Fitting a nanobody to an ERCC4 domain-containing protein

A tyrosine sits in a loop of our target, an ERCC4 domain-containing protein, offering a binder both a ring to lean on and a hydroxyl for hydrogen bonding. Around it lie glutamates and several nonpolar side chains.

Target sequence: MLLISKKKGAMTNKYTVIQDTREQDGWFFSPYDRCEGMEVATMNTGDYTIKGYEEVVCIERKASVSELAMNLGRKKGPFQNEMERMKSFPFSFLILEFDMEHLLKYPEGSRVPNKSRSKVKVTGKYLLKCLMEFQIWYETKILFCGNKQNAFLVCNSIFKRLAELFNEESDDKKGYDRLDF

Starting nanobody: EVQVVESGGGLVQPGGSLRLSCAASGFSSTKRITLMAWYRQAPGNQHERVAIILYRGEAFYRDSVKGRFTISRDNAKNTGYLQMNSLKSEDTAVYYCATVIVDIDSGRDTKRYWGQGTQVTVSS

Here is the predicted structure of the unmutated complex.
């Protein structure tokens, strides 16, 4: 029986997303276009990756400034260790569902009562300091995406570009992608 | 059946060199190795990733081996190499090759295959 094979390259650009078992209220990657869908599995580092590339690709998601503040307050050691582990991944990103303005206003707009805000040691300026330290010390790629939908779109775009990179043949990609707009 | 076989390990003096090879076979021409990687594990430690090379030849290294180790691959032979120079006692470990193999046409059946390991010992 003869089978009509699909075009080379187009099929190798597909990907399946892995979501960590502990991720809550996260992104949903449905089967569409190049994305074949999402599976759930235990991950040692990060919240999302690409199936088959779990030791190459690592995405850490932060849904709110308050979540980040907790990580840099009470969970400082474990979170710093995770950032250090993420450095060992060729492609790792910290994707934030908020923008810098939201970050810098913390604890304003959080669930912290107004009367208690002057007593909060973890402030927007402290959070920014820590994020910049991570970029310097662990080379963490940090993306302020502003909201959940844009953060998902950025993550999915990263996965599409990585699928292209992983499955691309030949030298015809010698710098042209970084030059072509 | 897919096989991944490492070779080239051995005993070497500090400052010496070794070249590890990783040969993959037992899969059809409709599949290819998208990624080859070297891992190592010393007794009592967790394994650690040493180097990665993508299909087009882009390579990534653990900080502790940058400048001393070079990963390469020959796609026509489905073989990868780890050139290890300026070896130190801390490089003593069992070295494992891992390959990620994908079906070229479908993009399906992405799988990681491991070799059995090759011992590298750096000792006076």
């Amino acid at each position: 029986m003869l089978l009509i094979s699909k075009k080379k390259g187009a099929m190798t650009n597909k990907y399946t997303v892995i979501q960590d078992t502990r991720e809550q209220d996260g992104w949903f990657f449905s089967p569409y276009d190049r994305c074949e869908g999402m599976e759930v599995a235990t991950m040692n580092t990060g919240d999302y990756t690409i199936k088959g590339y779990e030791e190459v690709v690592c995405i850490e998601r932060k849904a709110s400034v308050s979540e980040l503040a907790m990580n840099l307050g009470r969970k400082k050691g474990p979170f710093q260790n995770e950032m250090e582990r993420m450095k060992s991944f060729p492609f790792s990103f910290l994707i934030l569902e908020f923008d810098m303005e939201h970050l810098l206003k913390y604890p304003e707009g959080s669930r912290v009562p107004n009367k208690s805000r002057s007593k909060v040691k973890v402030t927007g300026k402290y959070l920014l300091k820590c994020l910049m330290e991570f970029q310097i010390w662990y080379e963490t790629k940090i993306l302020f995406c502003g909201n959940k939908q844009n953060a998902f779109l950025v993550c999915n775009s990263i996965f599409k570009r990585l699928a292209e990179l992983f499955n691309e043949e030949s030298d015809d990609k010698k710098g042209y992608d970084r030059l072509d707009f | 059946e897919v096989q991944v076989v490492e070779s080239g390990g051995g005993l070497v003096q500090p400052g010496g060199s070794l070249r590890l090879s990783c040969a993959a076979s037992g899969f059809s021409s409709t599949k290819r190795i998208t990624l080859m990687a070297w891992y190592r594990q010393a007794p009592g430690n967790q394994h650690e990733r040493v180097a990665i090379i993508l299909y087009r030849g882009e390579a990534f290294y653990r900080d502790s081996v940058k400048g001393r180790f070079t990963i390469s691959r020959d796609n026509a032979k489905n073989t990868g190499y780890l050139q290890m120079n300026s070896l130190k006692s801390e490089d003593t470990a069992v070295y494992y090759c891992a390959t990620v193999i994908v079906d070229i046409d479908s993009g399906r059946d992405t799988k990681r295959y491991w070799g059995q390991g090759t011992q590298v010992t750096v000792s006076s």

That tyrosine is the target's Tyr53, and the nanobody meets it with CDR1, the first of its three binding loops. Numbering runs sequentially along each chain. Every structure and binding effect described here is computed, not measured. Each mutant is built from and compared with the incumbent, the best design so far.

Mutant 1. CDR3 takes valine in place of Ser106 and phenylalanine in place of Arg108. The serine grazes the target's Met11 and Lys14, and the arginine its Glu36. The pair comes out behind in the prediction. No reliable pose emerges, though two greasy side chains may be a poor match for these largely charged neighbours.

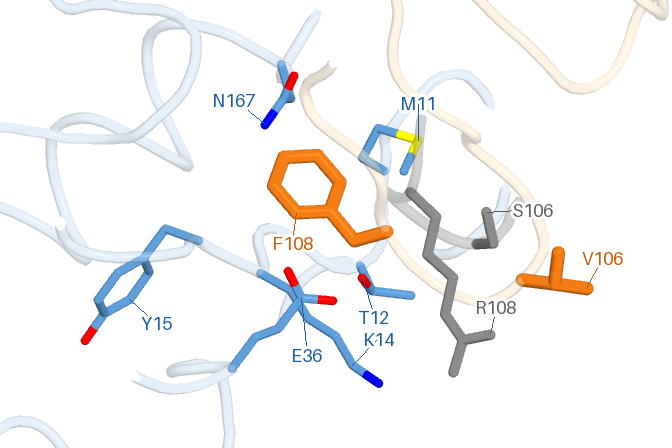
Valine in place of Ser106 and phenylalanine in place of Arg108 near target Met11, Lys14 and Glu36, with old side chains gray, new ones orange and target residues blue. These views use one predicted model apiece and draw its polar contacts as dashes; only those that persist from model to model count as bonds in the text.

Mutant 2. Tryptophan goes in place of Glu58, a CDR2 residue that brushes the target's helical Leu165. The prediction puts it behind the incumbent. The binder cannot be placed with confidence, perhaps because the large ring lacks room beside the helix.

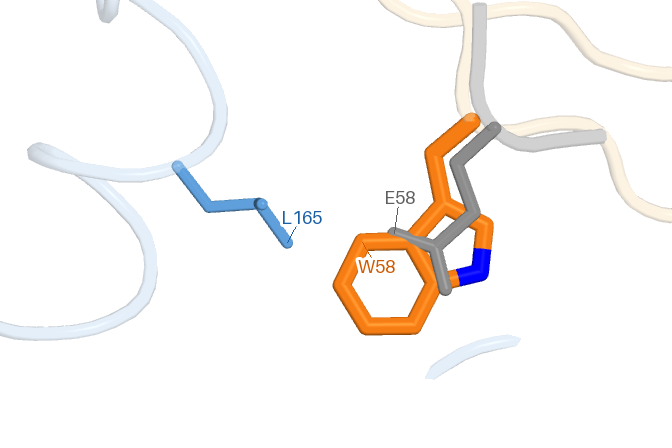
Tryptophan in place of Glu58, beside target Leu165.

Mutant 3. CDR1 gets isoleucine in place of Leu35, which rests against the target's Tyr53 and Val56. The two designs come out about level, and the incumbent stays. Isoleucine touches the same residues, suggesting that this patch tolerates a change in branching.

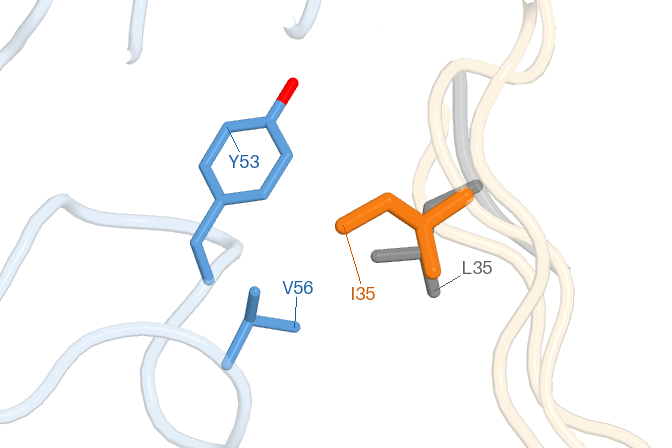
Isoleucine in place of Leu35, with target Tyr53 and Val56.

Mutant 4. CDR2 has threonine in place of Ile52 and isoleucine in place of Phe60. Both original residues lie against the target's Pro90, and the phenylalanine also meets its Phe91. This mutant falls behind in the prediction. It has no dependable pose, but the smaller side chains plausibly cover that nonpolar surface less well.

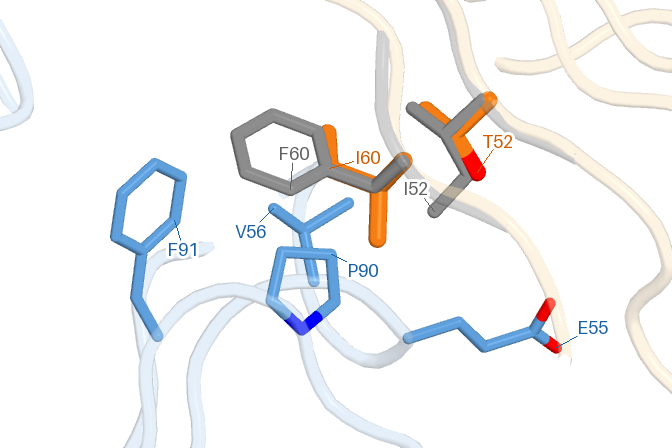
Threonine in place of Ile52 and isoleucine in place of Phe60, laid onto the earlier pose near target Pro90 and Phe91.

Mutant 5. Threonine stands in place of Ile104, which contacts the target's Thr12 from CDR3. It comes out ahead in the prediction and becomes the incumbent. Threonine keeps the same partner, so the contacts do not explain the gain.

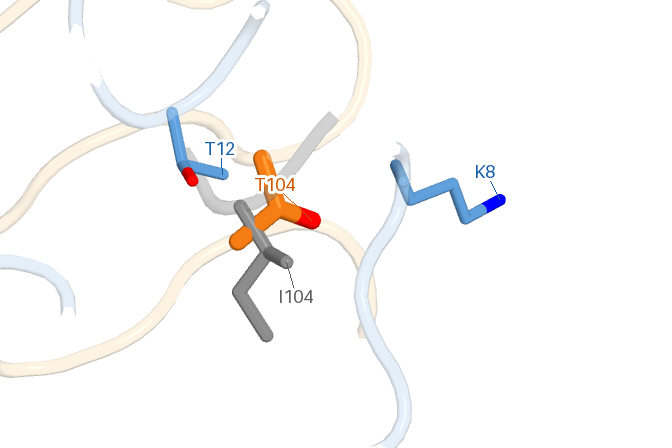
Threonine in place of Ile104, near target Lys8 and Thr12.

Mutant 6. CDR2 receives asparagine in place of Arg56, which now leans on the target's Glu168. The prediction puts the mutant ahead, and asparagine is carried forward. It hydrogen-bonds to Glu168 and touches target Ser170, while the binder's His47 gains a hydrogen bond to target Glu55. A compact amide may fit here better than a long, flexible arginine, despite the acidic surroundings.

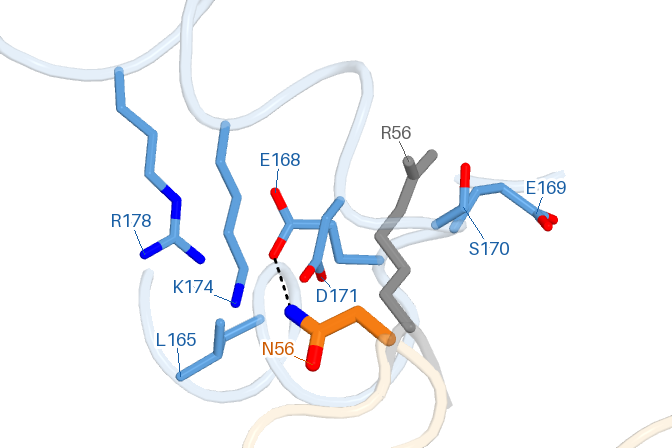
Asparagine in place of Arg56, with target Leu165, Glu168 and Ser170.

Mutant 7. Glutamate goes in place of Arg32 in CDR1. The arginine hydrogen-bonds to the backbone of target Asn167 and forms a salt bridge with target Glu169. This one lands far behind in the prediction. No trustworthy pose results, and the likely reason is that reversing the charge turns attraction into repulsion.

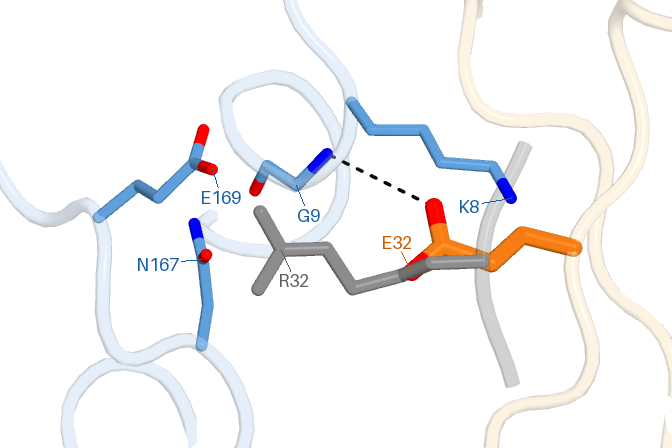
Glutamate in place of Arg32, near target Asn167 and Glu169.

Mutant 8. The binder has glycine in place of Asn56, its contact with the target's Glu168 and Ser170. Glycine comes out behind. It only skims target residues 168 to 170, and the binder also loses the His47 hydrogen bond to target Glu55 and an Arg112 salt bridge to target Glu54. Without a side chain to hydrogen-bond, the loop is probably less well anchored.

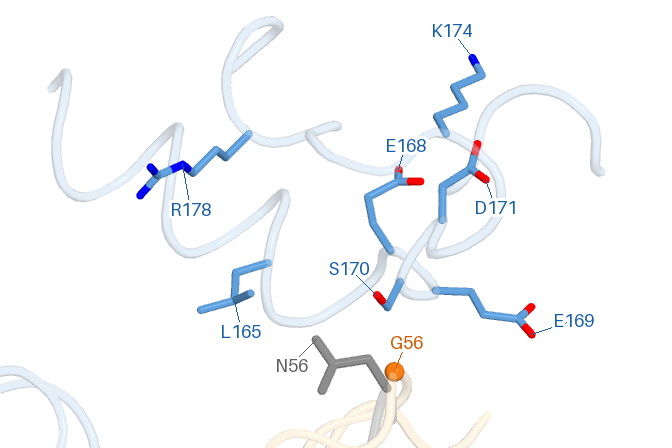
Glycine in place of Asn56, beside target Glu168, Glu169 and Ser170.

Mutant 9. CDR3 carries asparagine in place of Asp105, valine in place of Ser106 and aspartate in place of Thr110. Asp105 has no consistent partner, Ser106 grazes target Lys14, and Thr110 rests on target Tyr53. The trio trails the incumbent in the prediction. Asn105 and Val106 make no lasting contact, and Asp110 lies against target Lys51. The binder's His47 hydrogen bond and its Arg108 salt bridge to target Glu36 disappear, which may explain the setback without singling out one mutation.

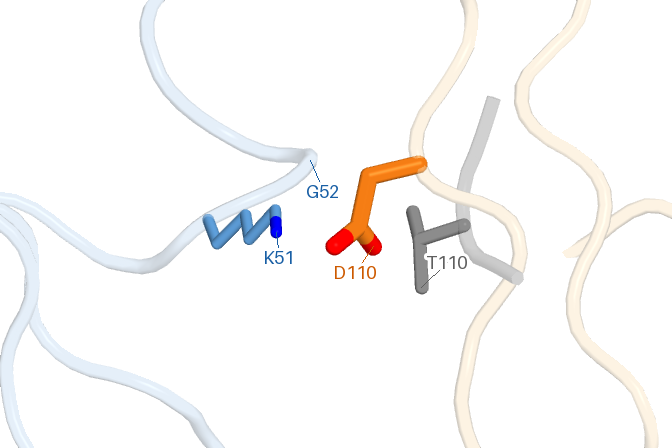
Aspartate in place of Thr110 near target Lys51 and Gly52, with the old binder laid onto the new pose.

Mutant 10. The binder takes leucine in place of Thr34, methionine in place of Leu35 and leucine in place of Gly107. On the target, the threonine hydrogen-bonds to Tyr53 and touches Phe166, the original leucine covers Tyr53 and Val56, and the glycine brushes Lys14 and Glu36. The prediction leaves this combination far behind. With no credible pose to inspect, crowding by the bulkier or longer side chains is only a guess.

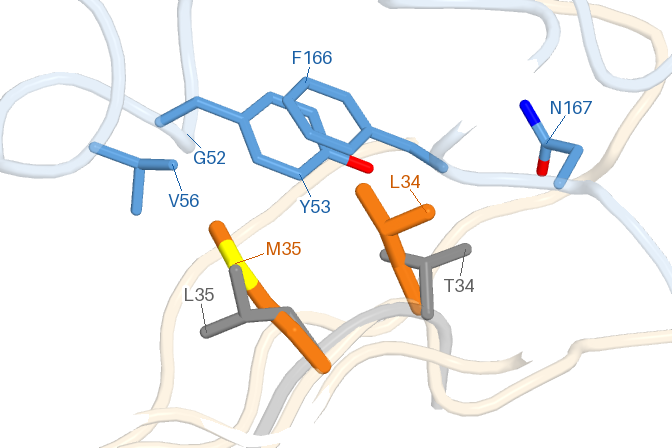
Leucine in place of Thr34 and methionine in place of Leu35, laid onto the earlier pose near target Tyr53, Val56 and Phe166.

Mutant 11. The binder gets phenylalanine in place of Ser29, which has no regular partner, and serine in place of Asn56, which hydrogen-bonds to target Glu168. Together they come out far behind. The pose is uncertain. Serine may be too short to do the amide's job, but the new ring in CDR1 could also be responsible.

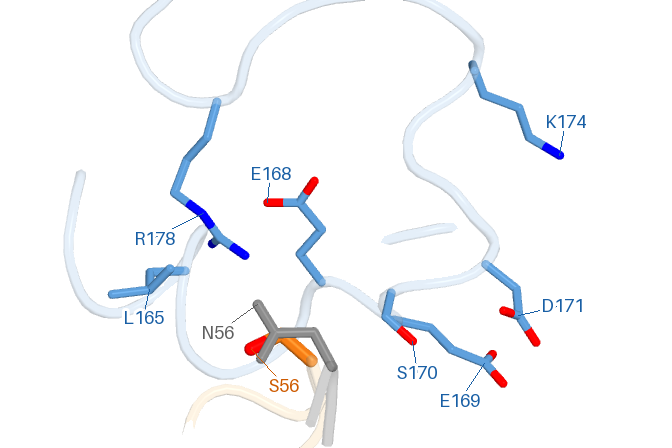
Serine in place of Asn56, with target Glu168 and Ser170.

Mutant 12. CDR3 has isoleucine in place of Thr104 and alanine in place of Gly107. The threonine now only grazes target Met11, and the glycine target Lys14 and Glu36. This mutant comes out far ahead in the prediction and takes over as incumbent. Ile104 lies along the target's Gly9, Ala10 and Met11 and pairs backbone to backbone with its Thr12. Ala107 touches target Tyr15, and both its backbone and the binder's Ser106 hydrogen-bond to target Glu36. Elsewhere, some packing shifts and the binder's His47 bond is lost. Since threonine earlier beat isoleucine, alanine may be settling the loop into a better shape, though it is never tested alone.

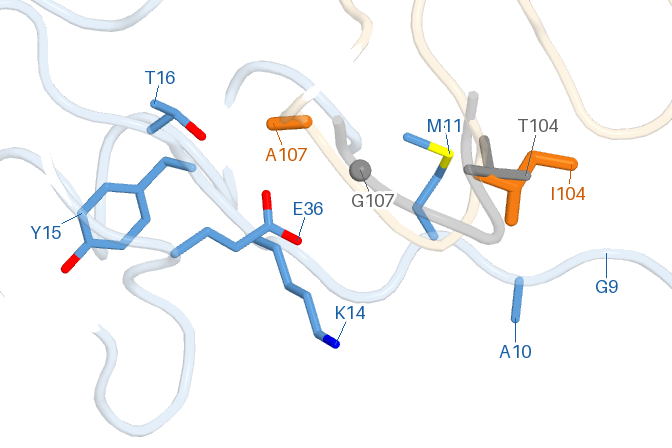
Isoleucine in place of Thr104 and alanine in place of Gly107 near target Met11, Tyr15 and Glu36, with the old binder laid onto the new pose.

Mutant 13. The binder carries arginine in place of Tyr55, aspartate in place of Ser106 and asparagine in place of Arg108. Tyr55 skims target residues 166 to 169, Ser106 hydrogen-bonds to target Glu36, and Arg108 bonds to target Glu36 and Lys51. In the prediction, the mutant finishes behind. Arg55 gains a salt bridge to target Glu169, and Asn108 keeps the bonds from its backbone while adding one to target Thr16. Asp106, however, brings a negative charge close to Glu36, and that repulsion may outweigh the additions.

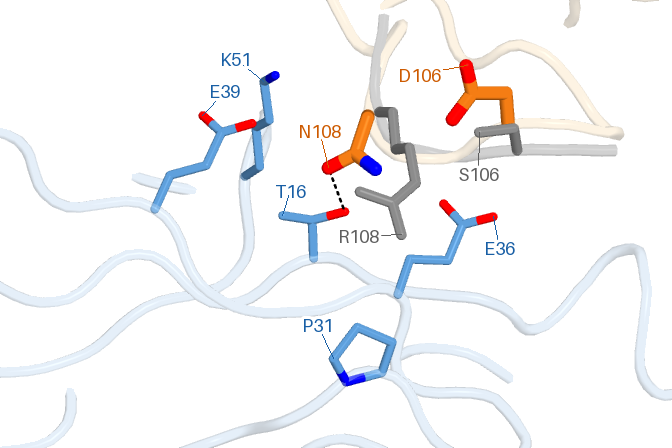
Aspartate in place of Ser106 and asparagine in place of Arg108, with target Thr16, Glu36 and Lys51.

Mutant 14. The binder has methionine in place of Glu58, glycine in place of Val102 and serine in place of Ile104. Glu58 brushes target Leu165, Val102 grazes target Met11, and Ile104 holds target residues 9 to 12. The prediction places this set ahead, and all three mutations are kept. Met58 settles against Leu165, Gly102 has no stable contact, and Ser104 only skims target Met11 and Thr12. The binder's Leu54 reaches target Tyr53, and its Asn56 trades a Glu168 bond for bonds to the backbone of target Leu165 and Phe166. Its Thr34 loses a hydrogen bond and its Arg49 a salt bridge. A better-seated CDR2 may offset these losses, but no mutation can be credited alone.

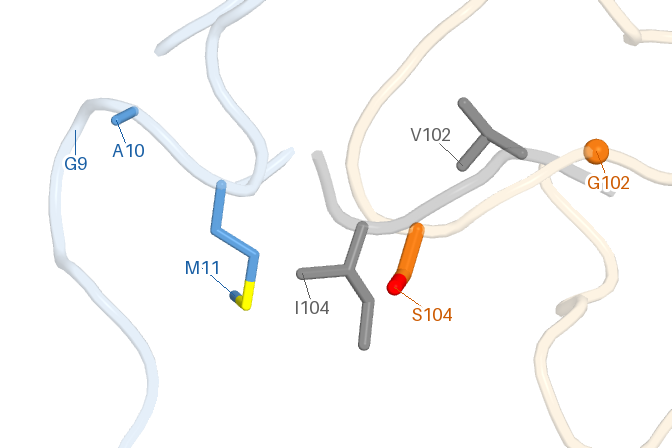
Glycine in place of Val102 and serine in place of Ile104, near target Gly9, Ala10 and Met11.

Mutant 15. The binder takes arginine in place of Leu35, which rests on target Tyr53, and tyrosine in place of Phe60, which covers target Pro90 and Phe91. The pair comes out far behind in the prediction. No convincing pose is found. Either a charge or a hydroxyl could be costly to bury in these nonpolar contacts.

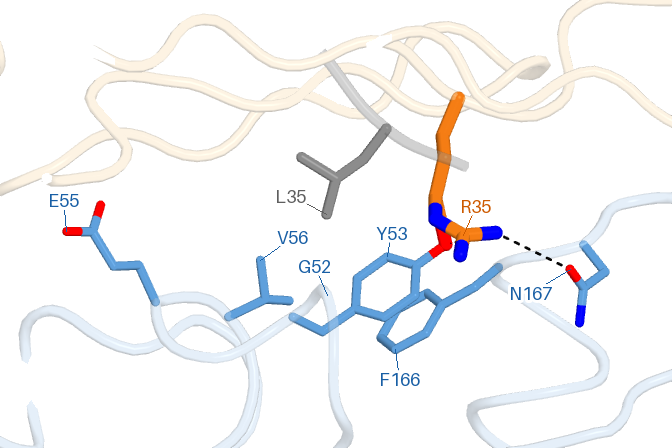
Arginine in place of Leu35, near target Tyr53, Glu55 and Val56.

The best design overall is mutant 14, far ahead of the starting nanobody in the prediction. It differs from the start by having Asn56, Met58, Gly102, Ser104 and Ala107.

Final sequence: EVQVVESGGGLVQPGGSLRLSCAASGFSSTKRITLMAWYRQAPGNQHERVAIILYNGMAFYRDSVKGRFTISRDNAKNTGYLQMNSLKSEDTAVYYCATVIGDSDSARDTKRYWGQGTQVTVSS

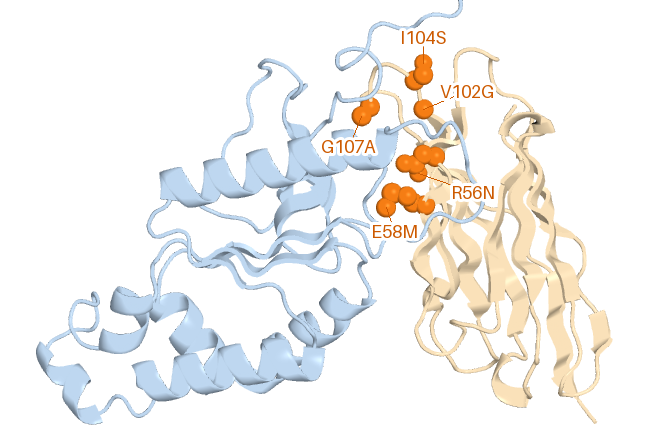
The whole final complex, with the target pale blue, the binder pale orange and side chains that differ from the start as orange spheres.

For this target, the predictions favor a nonpolar core with polar edges. In the core, leucine or isoleucine at binder position 35 covers target Tyr53, helped by the binder's Thr34 and Leu54. The binder's Ile52 meets target Val56, its Phe60 covers target Pro90 and Phe91, and its Met58 rests on target Leu165.

At the edges, they favor binder Arg32 near target Asn167 and an asparagine at binder position 56 to hydrogen-bond with the same stretch. The binder's Arg49 and Arg112 engage the target's acidic Glu54 and Glu55 loop, while its Ser106, Ala107 and Arg108 gather around target Glu36. The preference at binder position 104 appears to depend on its neighbours.

On the binder, the predictions argue against glutamate at 32, glycine at 56 and tryptophan at 58. Less certainly, because these mutations come in groups, they also discourage shrinking 52 and 60, charging 35, putting an acid at 106 and adding greasy bulk at 106 to 108.